# Refining a nanobody against a putative CoA-binding domain protein

The target was a putative CoA-binding domain protein from Heliobacteriaceae.

Target sequence: MEDLISSMLKQKVWVVAGSFRSEEKWAYKIYRKLKQKGYTVYALNKAVKEVDGDPTYPELKDLPQVPQVINLVTPPEVSRKLVDESKAVGIDYVWFQPGAESAEAIEAAEKAGLKVLHNACVYALHN

Starting nanobody, numbered sequentially along its chain: EVQLVESGGGLVQPGGSLRLSCAASGFNISIVLMSWVRQAPGKGLEWVAVILPFLDITDYVDSVKGRFTISRDNAKKSLYLQMNSLRAEDTAVYYCARSVGFDYRSVDGLAVRGQGTLVTVSS

The predicted pose of the binder on its target:
Amino acid sequence: MEDLISSMLKQKVWVVAGSFRSEEKWAYKIYRKLKQKGYTVYALNKAVKEVDGDPTYPELKDLPQVPQVINLVTPPEVSRKLVDESKAVGIDYVWFQPGAESAEAIEAAEKAGLKVLHNACVYALHN
Amino acid sequence: EVQLVESGGGLVQPGGSLRLSCAASGFNISIVLMSWVRQAPGKGLEWVAVILPFLDITDYVDSVKGRFTISRDNAKKSLYLQMNSLRAEDTAVYYCARSVGFDYRSVDGLAVRGQGTLVTVSS
């Protein structure tokens, strides 16, 4: 767990998938924080054209380069589809933010050989 | 067993400061969404602050922005709330909590909550 977290945080190129409609959105906050920490970060969103002064991208294939990490701040059904799309474009690391995960999406990502970080480990500690 | 134990509450004058602590056991606080919530006398629970795992991303209810700071110490397995410029309306029982789901700004979806620590702001 800690080795995976450390490995992800060392990756330089990230994409954040979620809503960027306002600074109140977690995807917006995560995007801005990653940018402030010096990462190359892209925003994946079909509806909004701009985030924190930068362009958004409607699809993973539109990104200027293949990111190593996707940070999913999306409903579980959207996250599930993005797992498949992430594998297809060559993204290696998937980080589900709280509420973005599902058993199906985690299992699919693991079966695809992706390196997955999610709150499911913590959730299991409560059962 | 997951446990959260709050401490550091007390009586403080308006304009004063207080630091709340939350000792966590049975889980790793560095990888979960942690929050502070409060319950004023005769009122329901109100979300106060949240800290996301890994990236030091925080958020606060508008009434405490600029006055309260949420933080954690992973080595001590502890969550903190630094409360400055306290006001009478901050009087409440404060709870630390582990949250789930996207609604980080609400008390819905709290998985675990401690027993609380009372903060009284009075002249």
């Amino acid at each position: 767990m800690e080795d995976l977290i450390s490995s992800m945080l060392k990756q330089k190129v990230w994409v954040v998938a979620g809503s960027f409609r306002s600074e109140e959105k977690w995807a917006y906050k995560i995007y801005r924080k990653l940018k402030q920490k010096g990462y190359t970060v892209y925003a994946l969103n079909k509806a909004v054209k701009e985030v924190d002064g930068d362009p958004t991208y409607p699809e993973l294939k539109d990104l200027p380069q293949v990111p190593q990490v996707i940070n999913l701040v999306t409903p579980p059904e959207v996250s599930r589809k993005l797992v498949d799309e992430s594998k297809a474009v060559g993204i290696d690391y998937v980080w589900f933010q709280p509420g973005a995960e599902s058993a199906e999406a985690i299992e699919a990502a693991e079966k695809a050989g992706l390196k997955v970080l999610h709150n499911a480990c913590v959730y299991a500690l409560h059962n | 067993e997951v446990q959260l134990v709050e401490s550091g509450g007390g009586l403080v004058q308006p304009g004063g400061s207080l630091r709340l602590s939350c000792a966590a056991s049975g889980f790793n606080i560095s990888i979960v969404l942690m929050s502070w919530v409060r319950q004023a006398p005769g009122k329901g629970l109100e979300w106060v602050a949240v800290i996301l795992p890994f990236l030091d991303i925080t958020d606060y209810v508008d009434s405490v922005k600029g006055r309260f700071t949420i933080s954690r110490d992973n080595a001590k397995k502890s969550l903190y709330l630094q409360m400055n410029s306290l006001r009478a309306e901050d009087t409440a029982v404060y709870y630390c909590a582990r949250s789930v789901g996207f609604d980080y700004r609400s008390v819905d979806g709290l998985a675990v909550r401690g027993q609380g620590t009372l903060v009284t702001v009075s002249s």

All structures and binding effects described here were predicted by a computational model, and none was measured in a laboratory.

## Variant 1: L55G + Y104N

These changes removed a leucine side chain from the binder's CDR2 loop and an aromatic ring from CDR3. The starting design, serving as the reference, could not be placed reliably on the target, so their original contacts were unknown.

With L55G + Y104N, the reference was predicted to remain the better binder. The variant's placement was also uncertain, leaving no contacts to explain the loss.

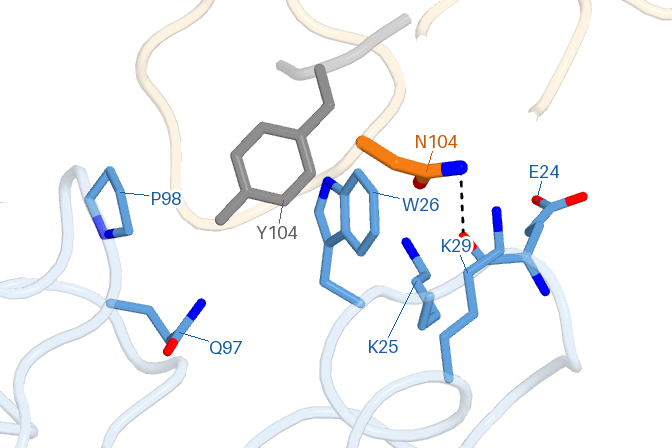
Y104N is shown with the old side chain in gray, the new one in orange and target residues, including E24, W26 and P98, in blue. Dashes in these pictures mark polar contacts in a single prediction; the text follows the consensus of the predictions, so the two can differ.

## Variant 2: Y104L

The same CDR3 tyrosine, its partners unknown, became an aliphatic leucine.

Y104L kept predicted affinity at the reference's level. No dependable binding geometry emerged, but the tie suggested that the ring and hydroxyl contributed little in this background.

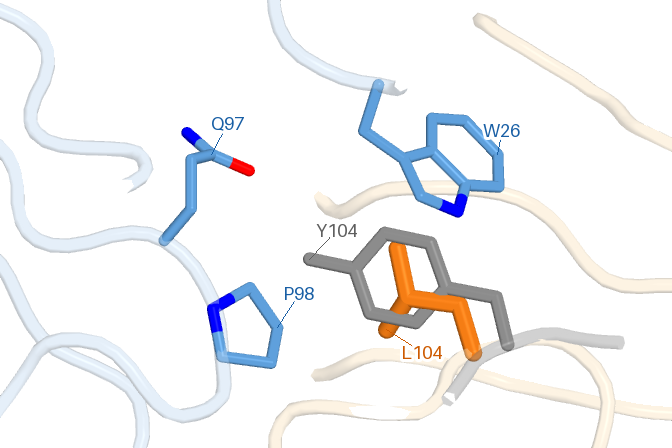
Y104L is shown with target W26, Q97 and P98.

## Variant 3: D59K + Y104W

This pair reversed a negative charge in CDR2 and enlarged the CDR3 ring. Neither original residue had assignable contacts.

The modelled hold on the target was looser, and the pair was dropped. With the complex unresolved, either change could have been responsible.

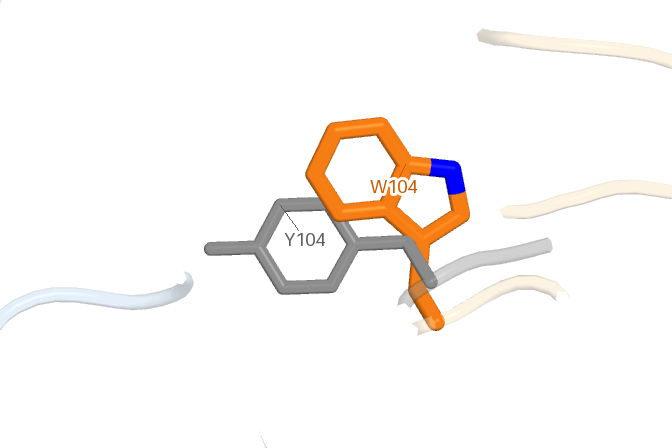
Y104W is shown with the old binder overlaid on the new pose and no target residue near enough to draw.

## Variant 4: I57F + T58I

Adjacent CDR2 residues with no established partners changed together, one becoming aromatic and the other losing its hydroxyl.

The reference was predicted to outperform I57F + T58I and was retained. The variant's orientation was too uncertain to reveal why.

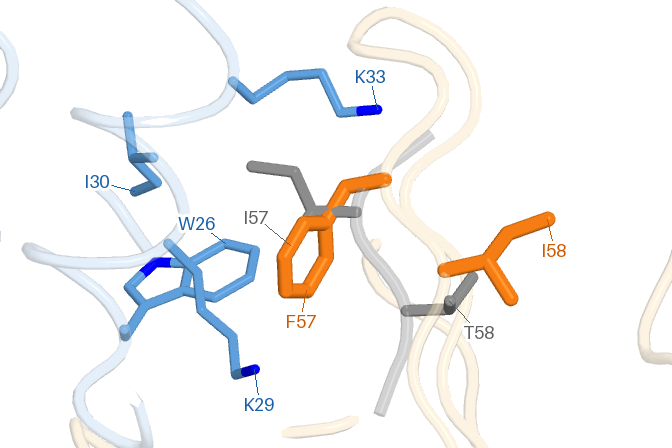
I57F + T58I is shown with target W26, K29, I30 and K33.

## Variant 5: G26S + R98Q

Serine replaced a flexible CDR1 glycine, and glutamine removed a positive charge from CDR3. What the old residues touched was unclear.

Computed affinity stayed near baseline, so neither change was kept. The binder still lacked a trustworthy placement, and opposing effects could not be excluded.

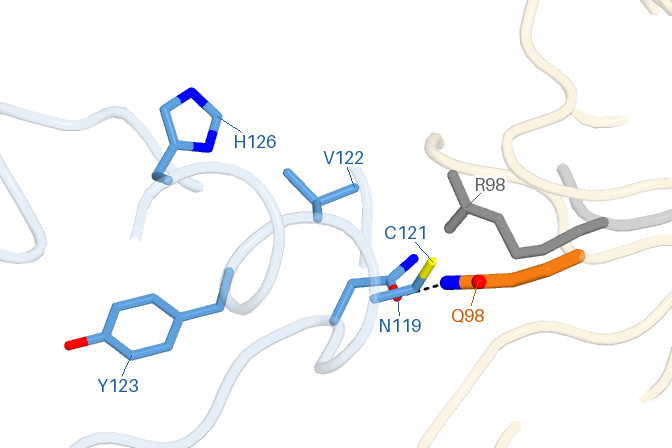
R98Q is shown with target N119, C121, V122, Y123 and H126.

## Variant 6: F54M

Flexible methionine replaced a CDR2 phenylalanine whose contacts were undetermined.

The predicted hold was neither appreciably tighter nor looser, and the reference stood. This hydrophobic exchange left the binding arrangement in doubt.

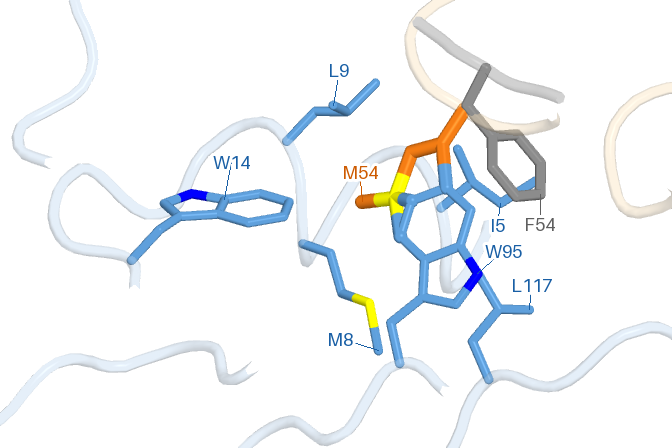
F54M is shown with target residues including I5, L9, W95 and L117.

## Variant 7: V112S

At the end of CDR3, a valine with no known target partner became a small, polar serine.

V112S was expected to roughly match the reference and was set aside. There was again no reliable interface to interpret.

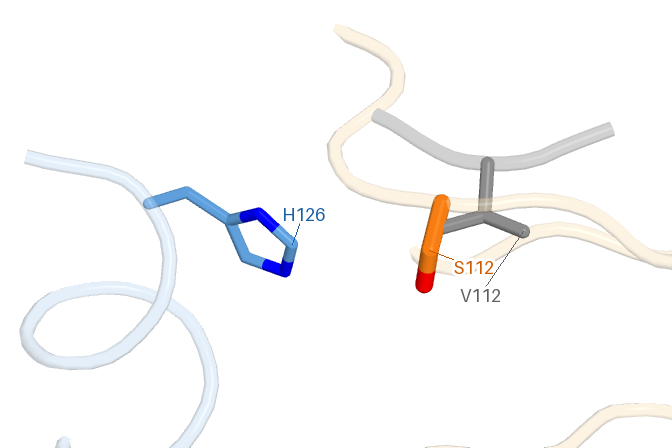
V112S is shown with target H126.

## Variant 8: F54I

Branched isoleucine replaced the CDR2 phenylalanine, whose contacts were undetermined.

F54I raised predicted affinity and became the reference. The binder now had a credible pose, with I54 resting against target I5, L9, W95 and L117. Phenylalanine and methionine are hydrophobic too, so the advantage probably lay in how isoleucine's compact shape fitted this nonpolar patch.

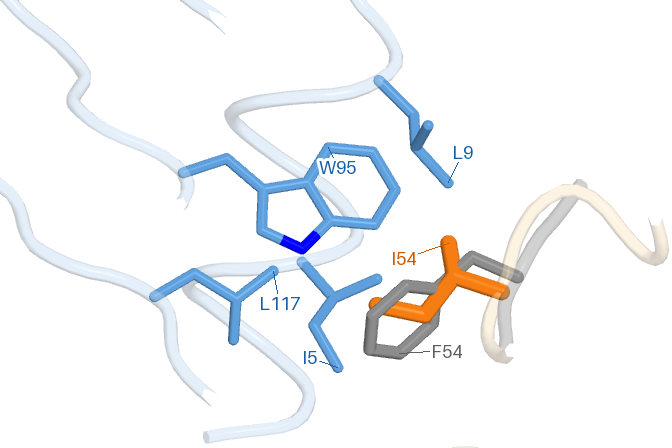
F54I is shown with target I5, L9, W95 and L117.

## Variant 9: V100N

Polar asparagine replaced a CDR3 valine that made no consistent target contact.

The modelled hold was essentially unchanged, and the reference stayed. N100 only grazed target A120, probably too lightly to matter. Binder R105 also approached target K29, bringing like charges together.

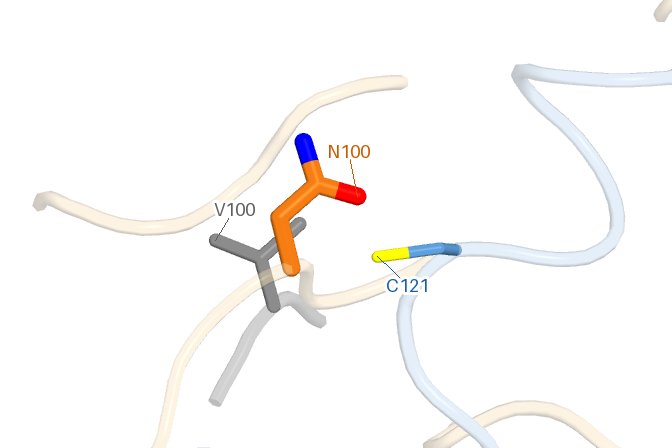
V100N is shown with target C121.

## Variant 10: I54F + V107F

Phenylalanine entered both CDR2 and CDR3. Binder I54 had lain against target I5, L9, W95 and L117, whereas V107 had no lasting contact.

The reference was predicted to bind better and was kept. The variant lost its well-defined pose. Undoing F54I was the likely cause, given variant 8, although V107F might have contributed.

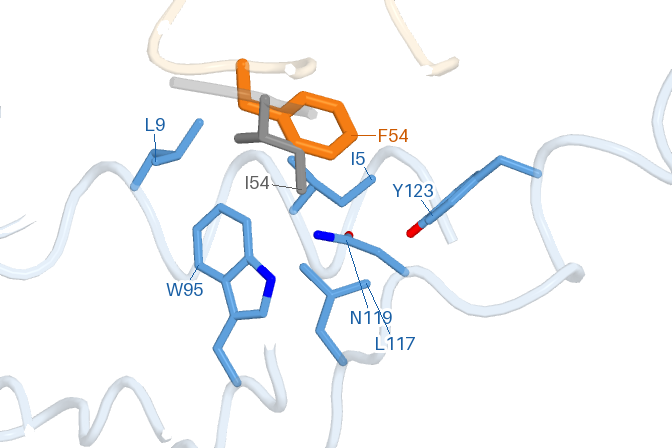
I54F is shown with target residues including I5, L9, W95 and L117.

## Variant 11: V32S + F102L

Both side chains became smaller. V32 in CDR1 had brushed target N119, and F102 in CDR3 had skimmed target V73, P98 and G99.

V32S + F102L lifted computed affinity above baseline and was carried forward. S32 made no persistent contact, while L102 settled against target P75, G99 and A100. Leucine may have fitted these target loops more closely than a rigid ring, but neither change was tested alone.

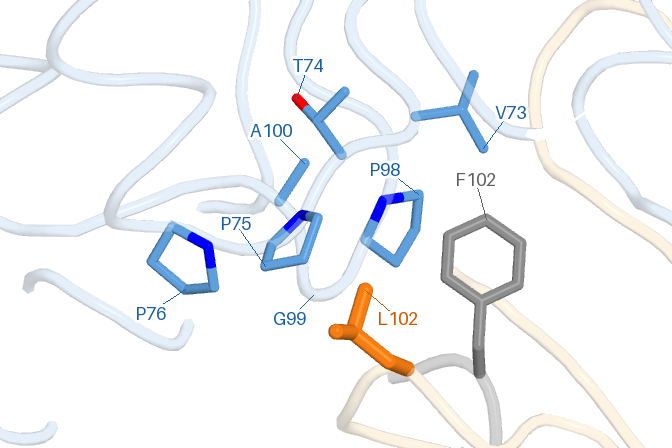
F102L is shown with target residues including V73, P75, G99 and A100.

## Variant 12: P53V + L55F

In CDR2, valine replaced P53, which had rested on target P98. Phenylalanine replaced L55, which had contacted target L34, K37 and W95.

The predicted hold tightened, making this the reference. The binder shifted, leaving V53 without a regular partner and F55 against target helix residues I30 and L34. Binder I31 took over target I5 and L117 from I54, and binder L33 replaced D59 against target W26. Removing proline's backbone constraint while adding a larger hydrophobic group may have allowed better seating overall.

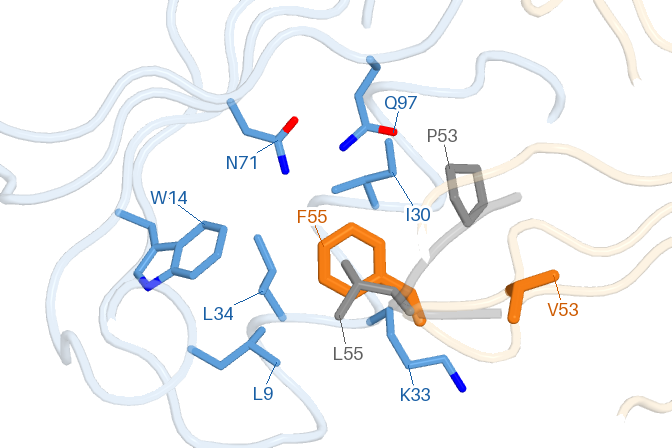
P53V + L55F is shown with target residues including L9, I30, K33 and L34.

## Variant 13: Y104P

Proline replaced the CDR3 tyrosine, which in this reference leaned on target W26.

Y104P was predicted to bind about as well as the reference and was not adopted. P104 kept the W26 contact, suggesting that an aromatic ring was unnecessary there. Binder L102 lost its backbone hydrogen bond to target W26 but gained possibly compensating contacts with T74, P75 and G99.

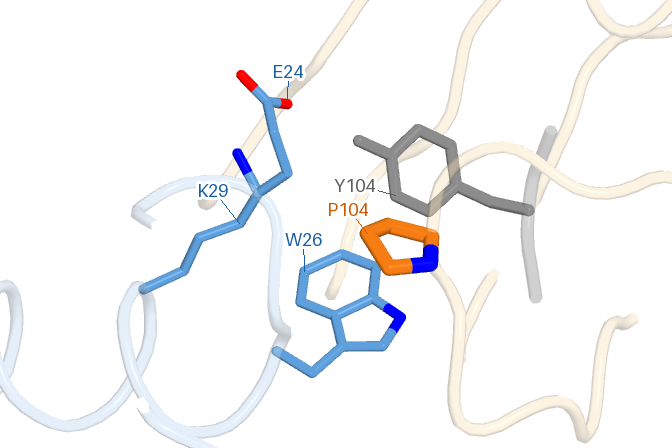
Y104P is shown with target E24, W26 and K29.

## Variant 14: I31M + L102P

Methionine replaced I31 in CDR1, which had touched target I5 and L117. Proline replaced L102 in CDR3, which had contacted target W26, V73 and P98 and hydrogen-bonded to W26 through its backbone.

Predicted affinity fell below the reference's, and the pair was discarded. M31 kept isoleucine's partners and added target W95, but P102 lay only against target G99. Binder R98 lost its hydrogen bond to target N119, and binder R105 its salt bridge to target E24. Proline, rigid and lacking a backbone NH, may have disturbed CDR3 enough to outweigh new contacts by binder F55 and Y104, though its effect was not isolated.

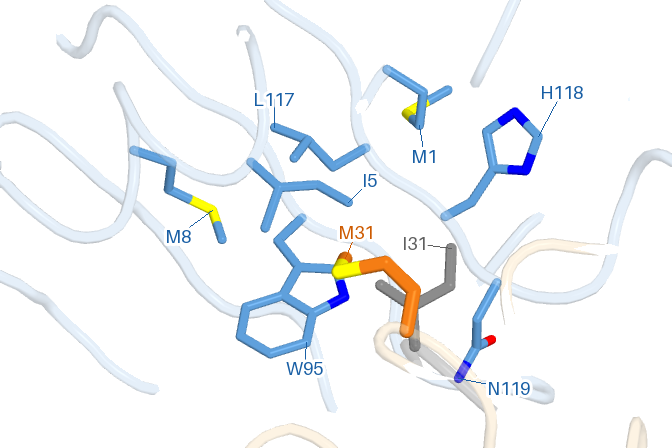
I31M is shown with target residues including I5, W95 and L117.

## Variant 15: V100N + G101A

In CDR3, asparagine replaced V100, whose backbone had hydrogen-bonded to that of target G99. Alanine replaced G101, which had lightly touched target P98 and G99.

The modelled hold was tighter, and both changes were kept. N100 merely brushed target P98 and G99, while A101 nestled against target W26 and formed a backbone-to-backbone hydrogen bond with P98. Among other rearrangements, binder I31 reached target W95 and binder F55 reached target L9, while L102 lost its hydrogen bond to target W26. Alanine's added methyl group was a plausible contributor, since V100N alone had been neutral, albeit in an earlier background.

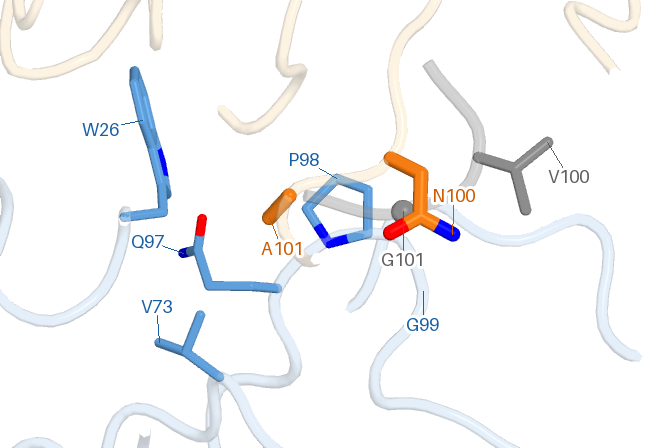
V100N + G101A is shown with target W26, V73, Q97, P98 and G99, with the old binder overlaid on the new pose.

## What this target wants from a binder

Variant 15 was the best design, carrying V32S + P53V + F54I + L55F + V100N + G101A + F102L. It was predicted to bind far better than the start, through a confidently modelled interface.

Final sequence: EVQLVESGGGLVQPGGSLRLSCAASGFNISISLMSWVRQAPGKGLEWVAVILVIFDITDYVDSVKGRFTISRDNAKKSLYLQMNSLRAEDTAVYYCARSNALDYRSVDGLAVRGQGTLVTVSS

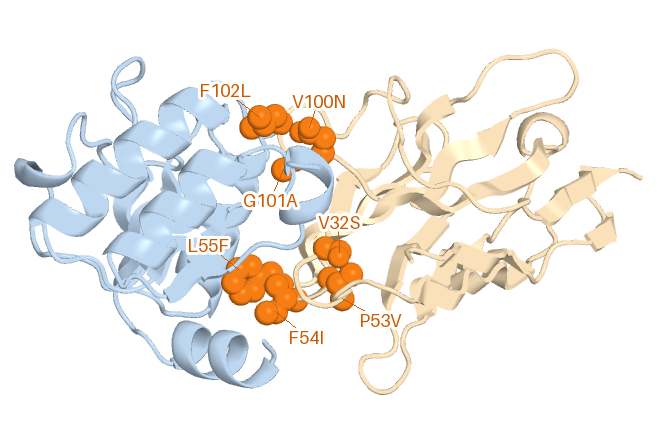
The final complex is shown with the target in pale blue, the binder in pale orange and side chains differing from the start as orange spheres.

The predictions favored well-fitted hydrophobic side chains around target I5, L9 and W95, a patch covered by binder I31, I54 and F55. The clearest preference was at position 54, where isoleucine surpassed phenylalanine and methionine. Target W26 formed another hub, surrounded by binder L33, V50, L52, I57, A101 and Y104. Against the target loops at V73, T74, P98 and G99, the favored design placed modest aliphatic residues, A101 and L102, although each arrived with another change.

Polar contacts completed the interface. Binder N28, S32 and R98 hydrogen-bonded to target N119, and acidic binder D59 formed a salt bridge with target K29.

The predictions argued against phenylalanine at binder position 54. They also disfavored I31M + L102P and, in the starting background, L55G + Y104N, D59K + Y104W and I57F + T58I, without separating the members of those pairs. Overall, they appeared to reward shape fit more than added bulk.